Design review of an antibody Fv against a bacterial polymerase nucleotidyl transferase domain-containing protein

The binder covers a broad surface of this bacterial nucleotidyl transferase domain protein, spanning helices that mix hydrophobic and acidic side chains, strands bearing aspartates, and several loops. All structures and outcomes here are computed predictions, unverified by measurement.

Target sequence: MTSQDQTLVELPLSEPQLAAISRACRQHHVARLYLFGSLLRPDYRPGASDIDLLVEFQTLQPTELVDAYFGLEEQLTDSLGTEVDLVMATARRNPIVQADIDATKQLLYAA

Starting design: VH: QVQLVQSGAEVKKPGASVKVSCKAFGYNVDFYYAHWVRQAPGQGLEWVGWIEPHRGRTNYAQKFQGRVTMTRDTSISTAYMELSRLRSDDTAVYYCARKAIYNPEDIIWGQGTMVTVSS VL: DIQMTQSPSSVSASVGDRVTIACRASESIRYKLNWYQQRPGKAPQLLIYAVLSLRSGVPSRFSGSGSGTDFTLTINSLQPEDFATYYCQQDSRRPWTFGGGTKLEIK

The predicted pose of the binder on its target:
Amino acid sequence: MTSQDQTLVELPLSEPQLAAISRACRQHHVARLYLFGSLLRPDYRPGASDIDLLVEFQTLQPTELVDAYFGLEEQLTDSLGTEVDLVMATARRNPIVQADIDATKQLLYAA
Amino acid sequence: QVQLVQSGAEVKKPGASVKVSCKAFGYNVDFYYAHWVRQAPGQGLEWVGWIEPHRGRTNYAQKFQGRVTMTRDTSISTAYMELSRLRSDDTAVYYCARKAIYNPEDIIWGQGTMVTVSS
Amino acid sequence: DIQMTQSPSSVSASVGDRVTIACRASESIRYKLNWYQQRPGKAPQLLIYAVLSLRSGVPSRFSGSGSGTDFTLTINSLQPEDFATYYCQQDSRRPWTFGGGTKLEIK
């Protein structure tokens, strides 16, 4: 028997928003995208809270990666109507950010 | 080592414009936002806005919207901030800072550019 | 805009003293709080990021704490080079906003 973590918990994101996220991830060569942080808290307020995202890109050349990062950030900000904090999976992070990711992350997209 | 070197001090009259440059020397990193922060004499720090290198998207503090224009020329590793319709309360040191997106402690500052607005 | 209220605005202290500087955000910024040190005539320099993480090269006598809306910078055993102005800064939302600063003066 395979224990399955829910692929979708009660996320504060609408079906159109989830579709827009998937479209942006495909367009910008994302391998995996996770939601973490305040969006998964009871005190989240749409438009008033930032959206923290952890991104793992497919293998890209350096110039392609710059284009993918900033293009993804722009498209997600436009699609979600709020600021996003896009954290690269390969980036160095301090223990507080890492602990928050480990405690809260949920998969939004996988290629 | 990466250094940010800003253009020299400027003295301007009210109503004029000023354009400050910020050039990076040494190792050049493409994964950054270029921020501009000002500090009036004897006062605290005030964020003006940022520009990113990919498409030149900008974000300005509301207070400066309509008067500030940020640009960049990636071929010479230089960011620019232009402030128009200057008034005496725009007198400040203007700093550029590059904040890397992949390392939270990786922020470097230019030396500052004094802009004095007086009649 | 998120307002950052910093106290005290100035403090006089001696070498070897312990100093505590408070910073309060007008709404939750979680852990997105940084501390800057600025010496006279110089650009600000990052001291602490994400509440408690010291930038490489910052002495261990500096420490940060807090979460949500209330944050503290502590300097243990002040050294002559620590006399400067300190700013808290949030990067939770644009625009970045800074506290009003705390000037640390030698007594």
């Amino acid at each position: 028997m395979t224990s399955q973590d829910q692929t979708l918990v009660e996320l504060p994101l609408s079906e159109p928003q989830l579709a827009a996220i998937s479209r942006a991830c495909r367009q910008h060569h994302v391998a995996r995208l996770y939601l973490f942080g305040s969006l998964l808290r009871p005190d989240y307020r749409p438009g008033a809270s930032d959206i923290d995202l952890l991104v793992e890109f497919q293998t890209l050349q350096p110039t392609e990666l710059v284009d993918a990062y900033f293009g993804l950030e722009e498209q997600l900000t436009d699609s979600l109507g709020t600021e996003v904090d896009l954290v690269m999976a390969t980036a160095r992070r301090n223990p507080i950010v890492q602990a928050d990711i480990d405690a809260t992350k949920q998969l939004l997209y996988a290629a | 080592q990466v250094q940010l070197v800003q253009s020299g001090a400027e003295v301007k009259k009210p109503g004029a414009s000023v354009k400050v440059s910020c050039k990076a020397f040494g190792y050049n990193v493409d994964f950054y936002y270029a921020h501009w922060v000002r500090q009036a004499p004897g006062q605290g720090l005030e964020w003006v806005g940022w520009i990113e290198p990919h498409r030149g998207r900008t974000n300005y503090a509301q207070k400066f919207q309509g008067r500030v224009t940020m640009t960049r020329d990636t071929s010479i590793s230089t960011a620019y901030m232009e402030l128009s319709r200057l008034r005496s309360d725009d007198t400040a040191v203007y700093y550029c800072a590059r904040k890397a997106i992949y390392n939270p402690e990786d922020i470097i500052w230019g030396q500052g550019t004094m802009v004095t607005v007086s009649s | 805009d998120i307002q950052m209220t910093q106290s005290p605005s100035s403090v006089s202290a001696s070498v070897g003293d312990r100093v505590t500087i408070a910073c309060r955000a007008s709404e939750s910024i979680r852990y997105k709080l940084n501390w800057y040190q600025q010496r006279p005539g110089k650009a600000p320099q990052l001291l602490i990021y994400a509440v408690l993480s010291l930038r490489s090269g910052v002495p261990s006598r500096f420490s940060g704490s807090g979460s949500g809306t209330d944050f503290t910078l502590t300097i243990n055993s002040l050294q002559p080079e620590d006399f400067a102005t300190y700013y808290c800064q949030q990067d939770s939302r644009r625009p970045w906003t800074f506290g009003g600063g705390t000037k640390l003066e030698i007594k």

Numbering is sequential along each chain and follows no antibody scheme. Each mutant is made from the current lead, initially the starting design.

1. In the model, the heavy-chain Y32→V / light-chain Y31→S mutant seems to bind far less strongly than the current lead. Heavy-chain Y32 only grazes the target, but light-chain Y31 lies against target I96, V97 and D100 and hydrogen-bonds to D100. Serine keeps none of this, plausibly the larger cost.

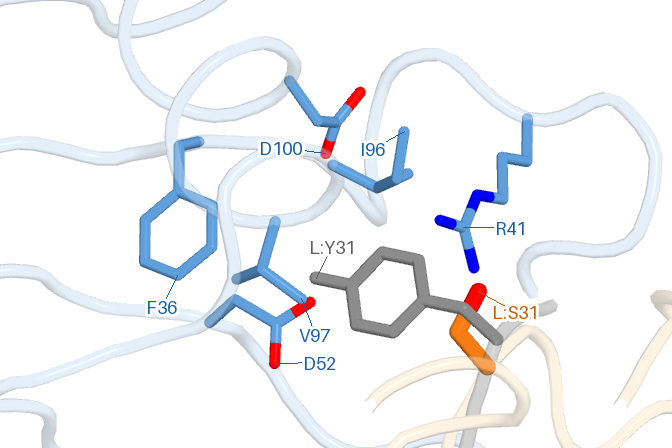
Light-chain Y31→S, with the old side chain gray, the new one orange, and target residues including I96, V97 and D100 blue. These views use one predicted model apiece and draw its polar contacts as dashes; only those that persist from model to model count as bonds in the text.

2. Heavy-chain R55→K / light-chain S53→Y / light-chain R94→L is predicted to be very detrimental to binding relative to the current lead. The tyrosine reaches target V97, but lysine loses the salt bridge to target E74 and leucine leaves target E83. Positive charge alone apparently does not preserve that bridge.

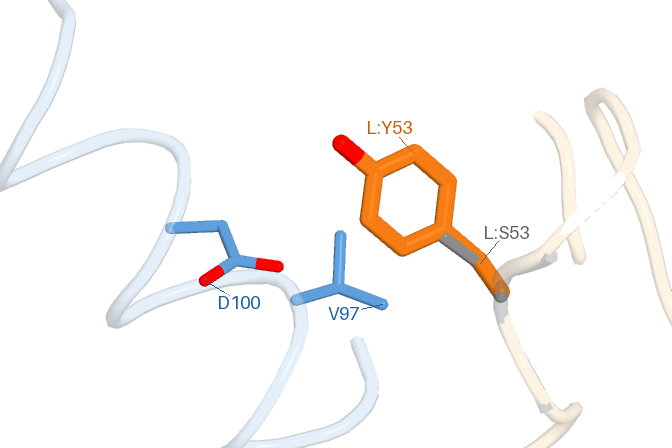
Light-chain S53→Y near target V97 and D100, with the old binder overlaid on the new pose.

3. With heavy-chain N103→D / light-chain S92→E, binding is expected to increase, and this mutant becomes the current lead. Aspartate turns a glancing contact with target R92 into a salt bridge. The glutamate only brushes target S38 and S49, so the new charge pair is the likelier contributor.

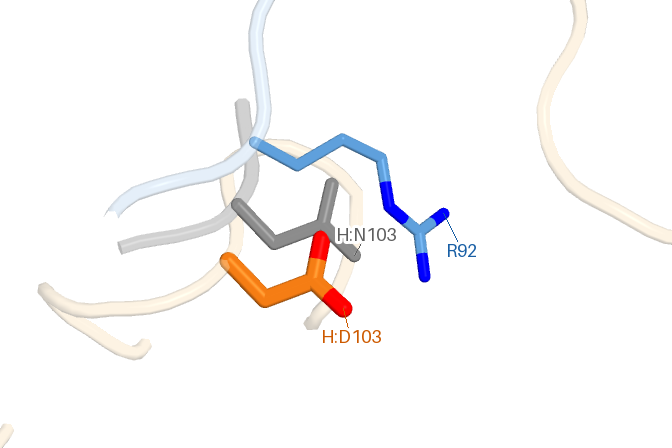
Heavy-chain N103→D beside target R92.

4. With heavy-chain E52→N / heavy-chain E105→Y / light-chain E92→Y in place, the modelled binder falls far short of the current lead. Light-chain Y92 gains a hydrogen bond to target D43, but heavy-chain position 52 leaves target F70 and heavy-chain position 105 loses its salt bridge to target R92.

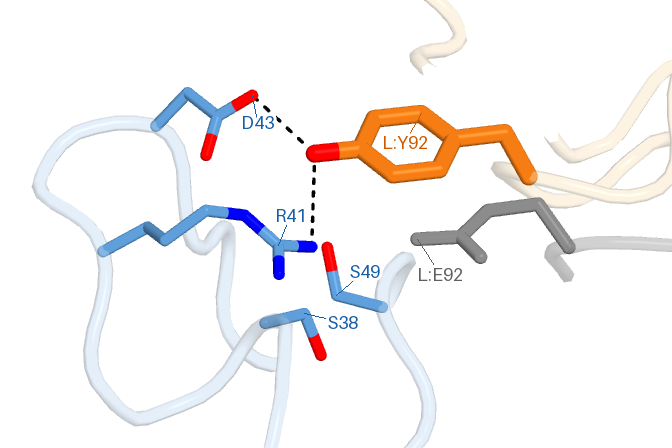
Light-chain E92→Y among target S38, R41, D43 and S49.

5. The heavy-chain R55→N / E105→Y mutant is predicted to bind far less strongly than the current lead. The short, neutral asparagine gives up salt bridges to target D67 and E74, and tyrosine gives up one to target R92. Heavy-chain F31 also loses hydrophobic packing.

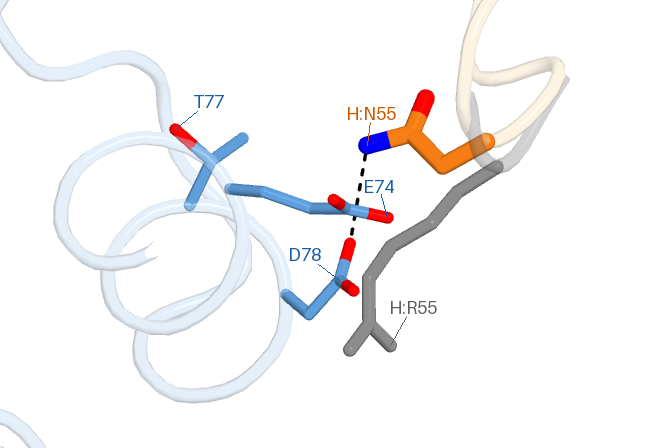
Heavy-chain R55→N near target E74, T77 and D78, with the old binder overlaid on the new pose.

6. Heavy-chain R55→N / light-chain V51→I is computed to harm binding relative to the current lead. Isoleucine makes fuller contact with target I96, but the arginine's bridges vanish again. The pose shifts, leaving heavy-chain E52 near target E73 and E83, where like charges probably repel.

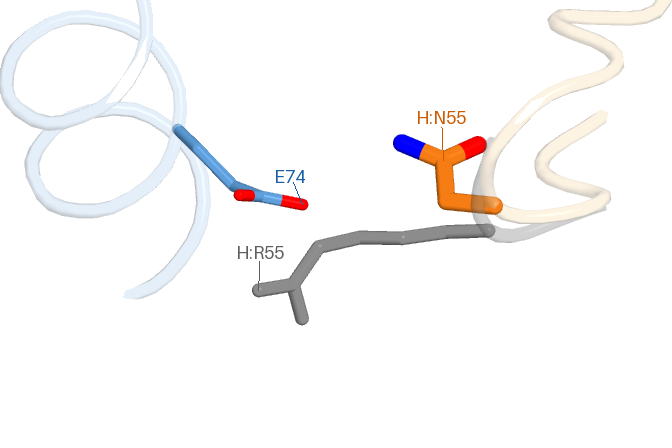
Heavy-chain R55→N near target E74, with the old binder overlaid on the new pose.

7. With heavy-chain E52→N / heavy-chain E105→Y / light-chain E92→G, binding is expected to drop sharply from the current lead. Asparagine keeps contact with target F70 here, and glycine hardly meets the target. As in mutant 4, heavy-chain position 105 loses its bridge to target R92 and heavy-chain F31 loses packing, suggesting a shared cause.

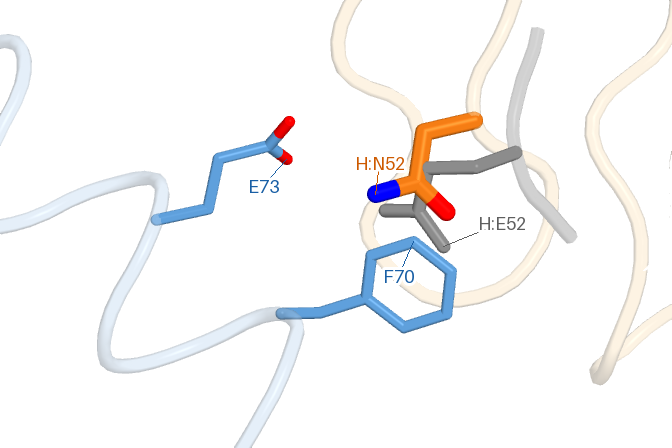
Heavy-chain E52→N beside target F70 and E73.

8. With heavy-chain Y102→L / heavy-chain E105→Y / light-chain R55→E in place, the binder is predicted to outbind the current lead, and all three mutations carry forward. Leucine keeps the contact with target M88. Light-chain position 55, previously without steady contact, now forms a salt bridge to target R92, while heavy-chain Y105 rests against that arginine. Replacing the lost acid from the other chain may be what accommodates this tyrosine.

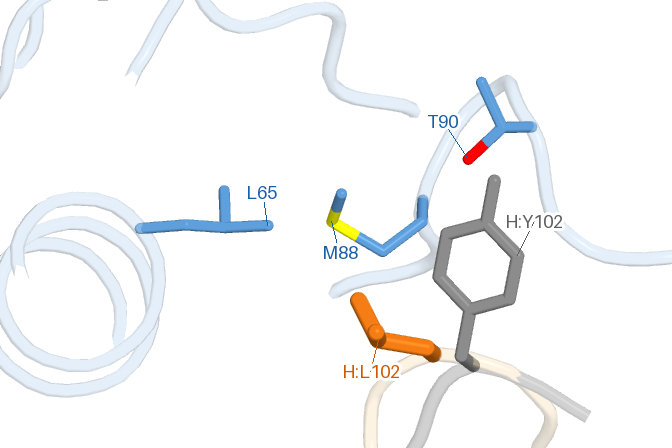
Heavy-chain Y102→L among target L65, M88 and T90.

9. In the model, the heavy-chain D103→Y / light-chain R94→H mutant seems to bind less strongly than the current lead. Tyrosine forfeits the salt bridge to target R92. Histidine hydrogen-bonds to target E83, probably a poor exchange for arginine's bridges to target D50 and E83.

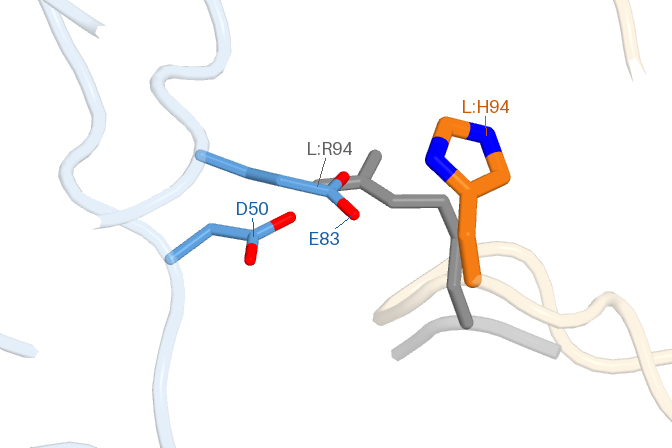
Light-chain R94→H beside target D50 and E83.

10. Heavy-chain R57→M / light-chain K32→R is predicted to weaken binding greatly relative to the current lead. Light-chain R32 retains the bridges to target D52 and D85. Methionine lies against target F70 and E74 but cannot keep the bridge to target D78, making lost charge the more evident suspect.

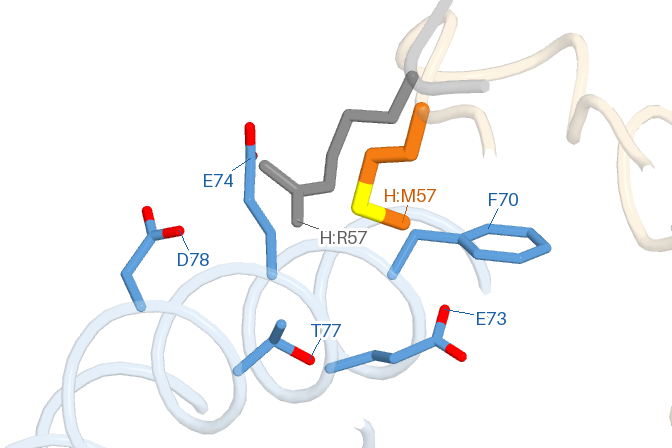
Heavy-chain R57→M near target F70, E74 and D78.

11. With heavy-chain R55→N / light-chain L52→I, binding is expected to fall far below that of the current lead. Isoleucine preserves contact with target N94 and I96. The likelier problem is that asparagine loses the bridge to target E74, while heavy-chain E52 again approaches target E73.

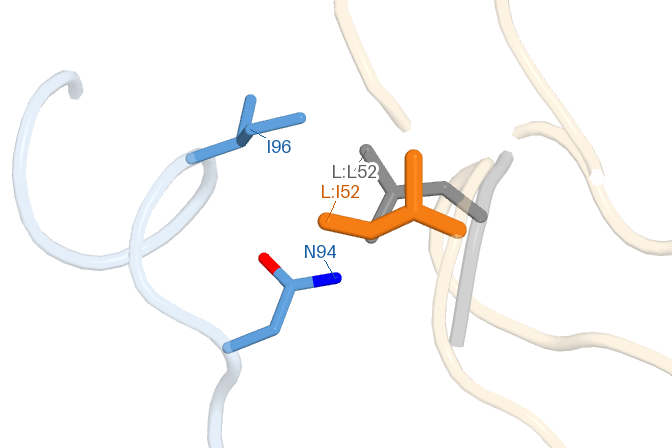
Light-chain L52→I beside target N94 and I96.

12. With heavy-chain D30→N / light-chain E92→D in place, the modelled binder roughly matches the current lead, which stays unchanged. Either heavy-chain residue contacts target V66, suggesting that this contact needs no charge. Both light-chain acids merely skim the target.

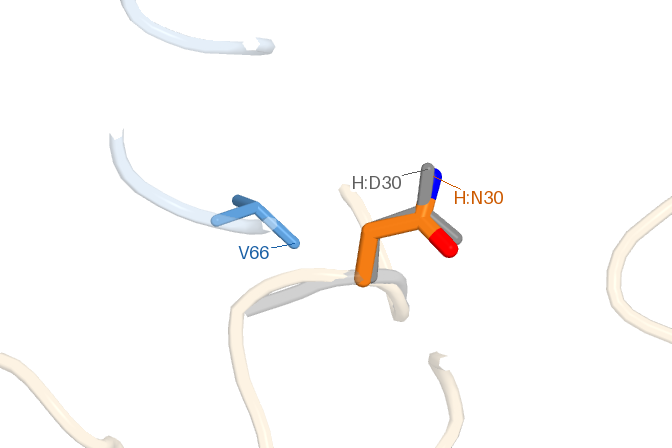
Heavy-chain D30→N beside target V66.

13. The heavy-chain R57→D / light-chain R94→W mutant is predicted to bind far less strongly than the current lead. Neither replacement holds a steady contact, so the bridges to target D78, D50 and E83 disappear. The acidic target helix may also repel the aspartate.

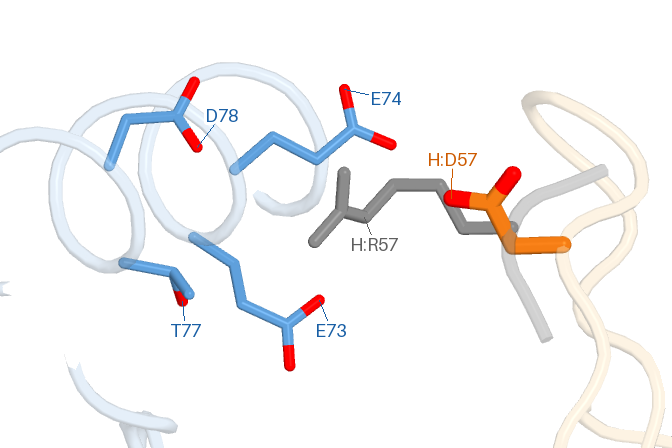
Heavy-chain R57→D near target E73, E74 and D78.

14. Heavy-chain L102→Y / light-chain S28→R / light-chain S53→L is computed to be very detrimental to binding relative to the current lead. Leucine cannot keep serine's hydrogen bond to target N94, and light-chain position 28 stays out of contact. Tyrosine only grazes target M88, although it packed there in an earlier lead, so size alone is an unlikely explanation.

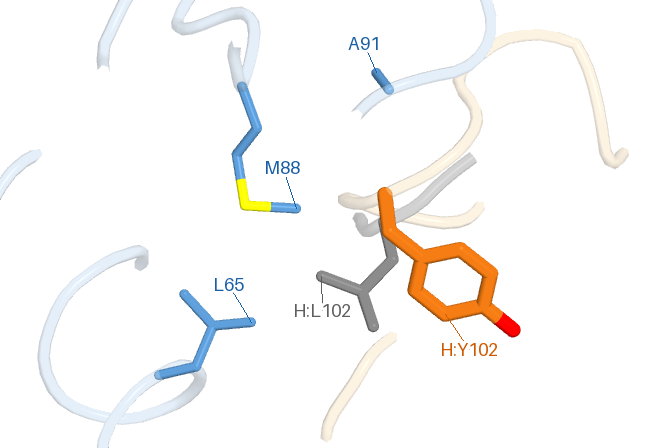
Heavy-chain L102→Y among target L65, M88 and A91.

15. With light-chain V51→I / L52→I, binding is expected to increase, and both mutations join the current lead. As before, both positions contact target I96, and the second also contacts target N94. The isoleucines may fit more snugly, and light-chain Y49 gains a hydrogen bond to target R92. However, light-chain Y31 loses one to target D100, so the contacts do not clearly explain the gain.

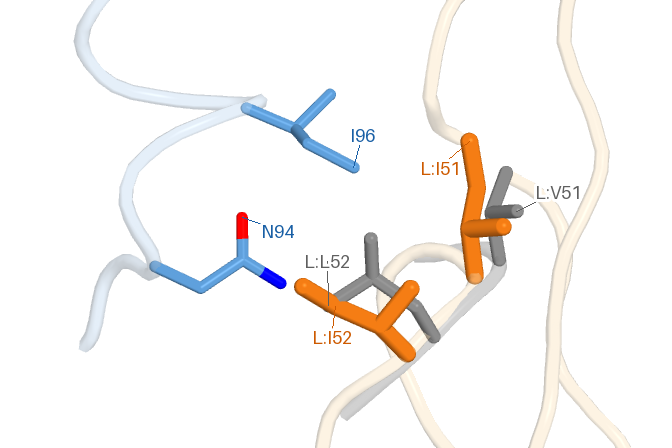
Light-chain V51→I / L52→I beside target N94 and I96.

16. With heavy-chain D30→Y / heavy-chain D106→Q / light-chain R93→T in place, the binder is predicted to underperform the current lead. Tyrosine keeps contact with target V66, and glutamine loses only a marginal contact with target R92. The shorter threonine gives up hydrogen bonds to target S49 and the backbone of target A48, probably the main cost.

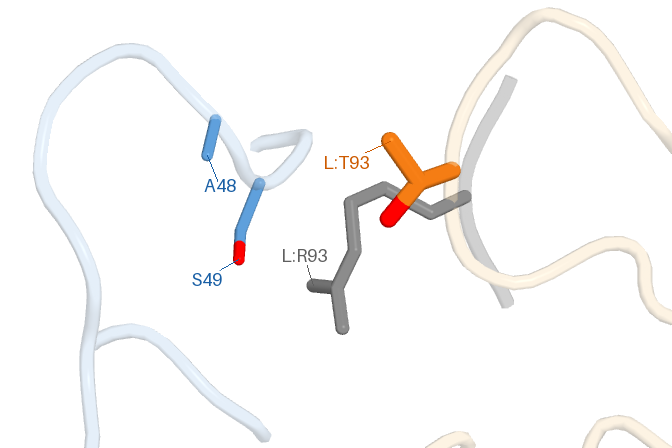
Light-chain R93→T beside target A48 and S49.

17. In the model, the light-chain I51→F / R94→N mutant seems to bind less strongly than the current lead. Phenylalanine still meets target I96. Asparagine touches target E83 but forms neither of arginine's bridges to target D50 and E83, again pointing to a need for positive charge.

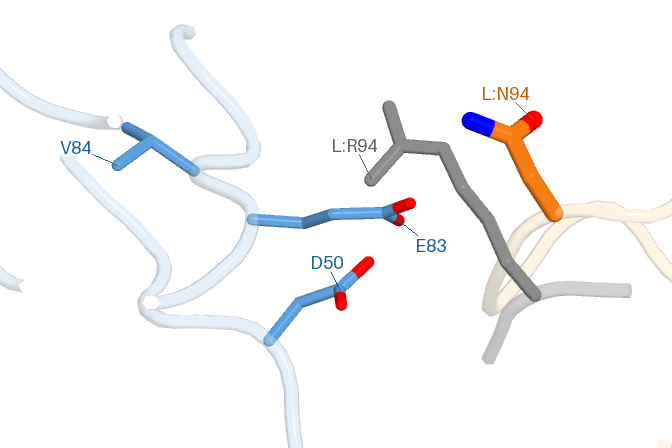
Light-chain R94→N near target D50, E83 and V84.

18. Heavy-chain F31→Y / light-chain I51→V is predicted to be detrimental to binding relative to the current lead. Tyrosine keeps contact with target P62 and V66 and adds a hydrogen bond to the P62 backbone, while valine still meets target I96. These contacts leave the decline unexplained.

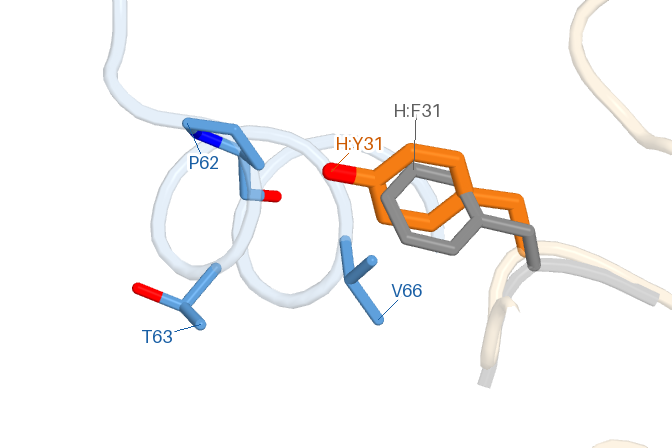
Heavy-chain F31→Y near target P62, T63 and V66.

The best design overall is mutant 15, predicted to bind far better than the start, with a confidently modelled interface. It carries heavy-chain Y102→L / N103→D / E105→Y and light-chain V51→I / L52→I / R55→E / S92→E.

Final design: VH: QVQLVQSGAEVKKPGASVKVSCKAFGYNVDFYYAHWVRQAPGQGLEWVGWIEPHRGRTNYAQKFQGRVTMTRDTSISTAYMELSRLRSDDTAVYYCARKAILDPYDIIWGQGTMVTVSS VL: DIQMTQSPSSVSASVGDRVTIACRASESIRYKLNWYQQRPGKAPQLLIYAIISLESGVPSRFSGSGSGTDFTLTINSLQPEDFATYYCQQDERRPWTFGGGTKLEIK

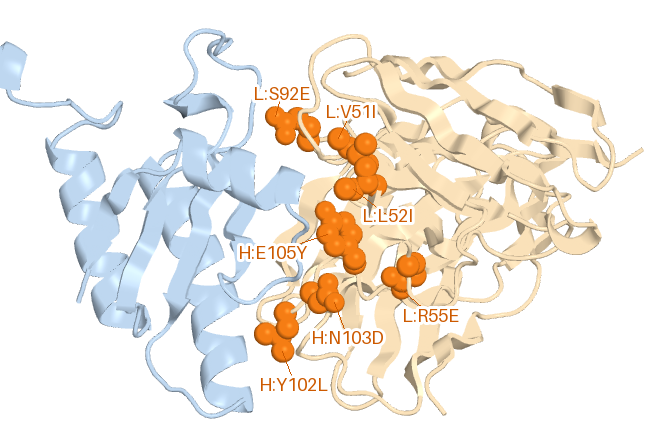
The final complex, with the target pale blue, the binder pale orange and side chains that differ from the start as orange spheres.

The predictions favor complementary charges across this surface, though every mutant combines mutations and individual roles remain inferences. Heavy-chain R55 and R57 suit the acidic helix around target E73 and E74, light-chain R94 pairs with target D50 and E83, and light-chain R30 and K32 cover target D52, D85 and D100. Target R92 favors two acidic partners, here heavy-chain D103 and light-chain E55.

Between these charges, the model favors hydrophobic side chains: heavy-chain F31 on target P62 and V66, heavy-chain Y33 and I101 on target Y69 and F70, heavy-chain L102 on target M88, light-chain I51 and I52 on target I96, and light-chain Y31 on target V97. Light-chain S53 and R93 supply hydrogen bonds. The predictions argue against shrinking light-chain Y31, replacing the arginines that face target acids, or removing an acid from beside target R92 without supplying another.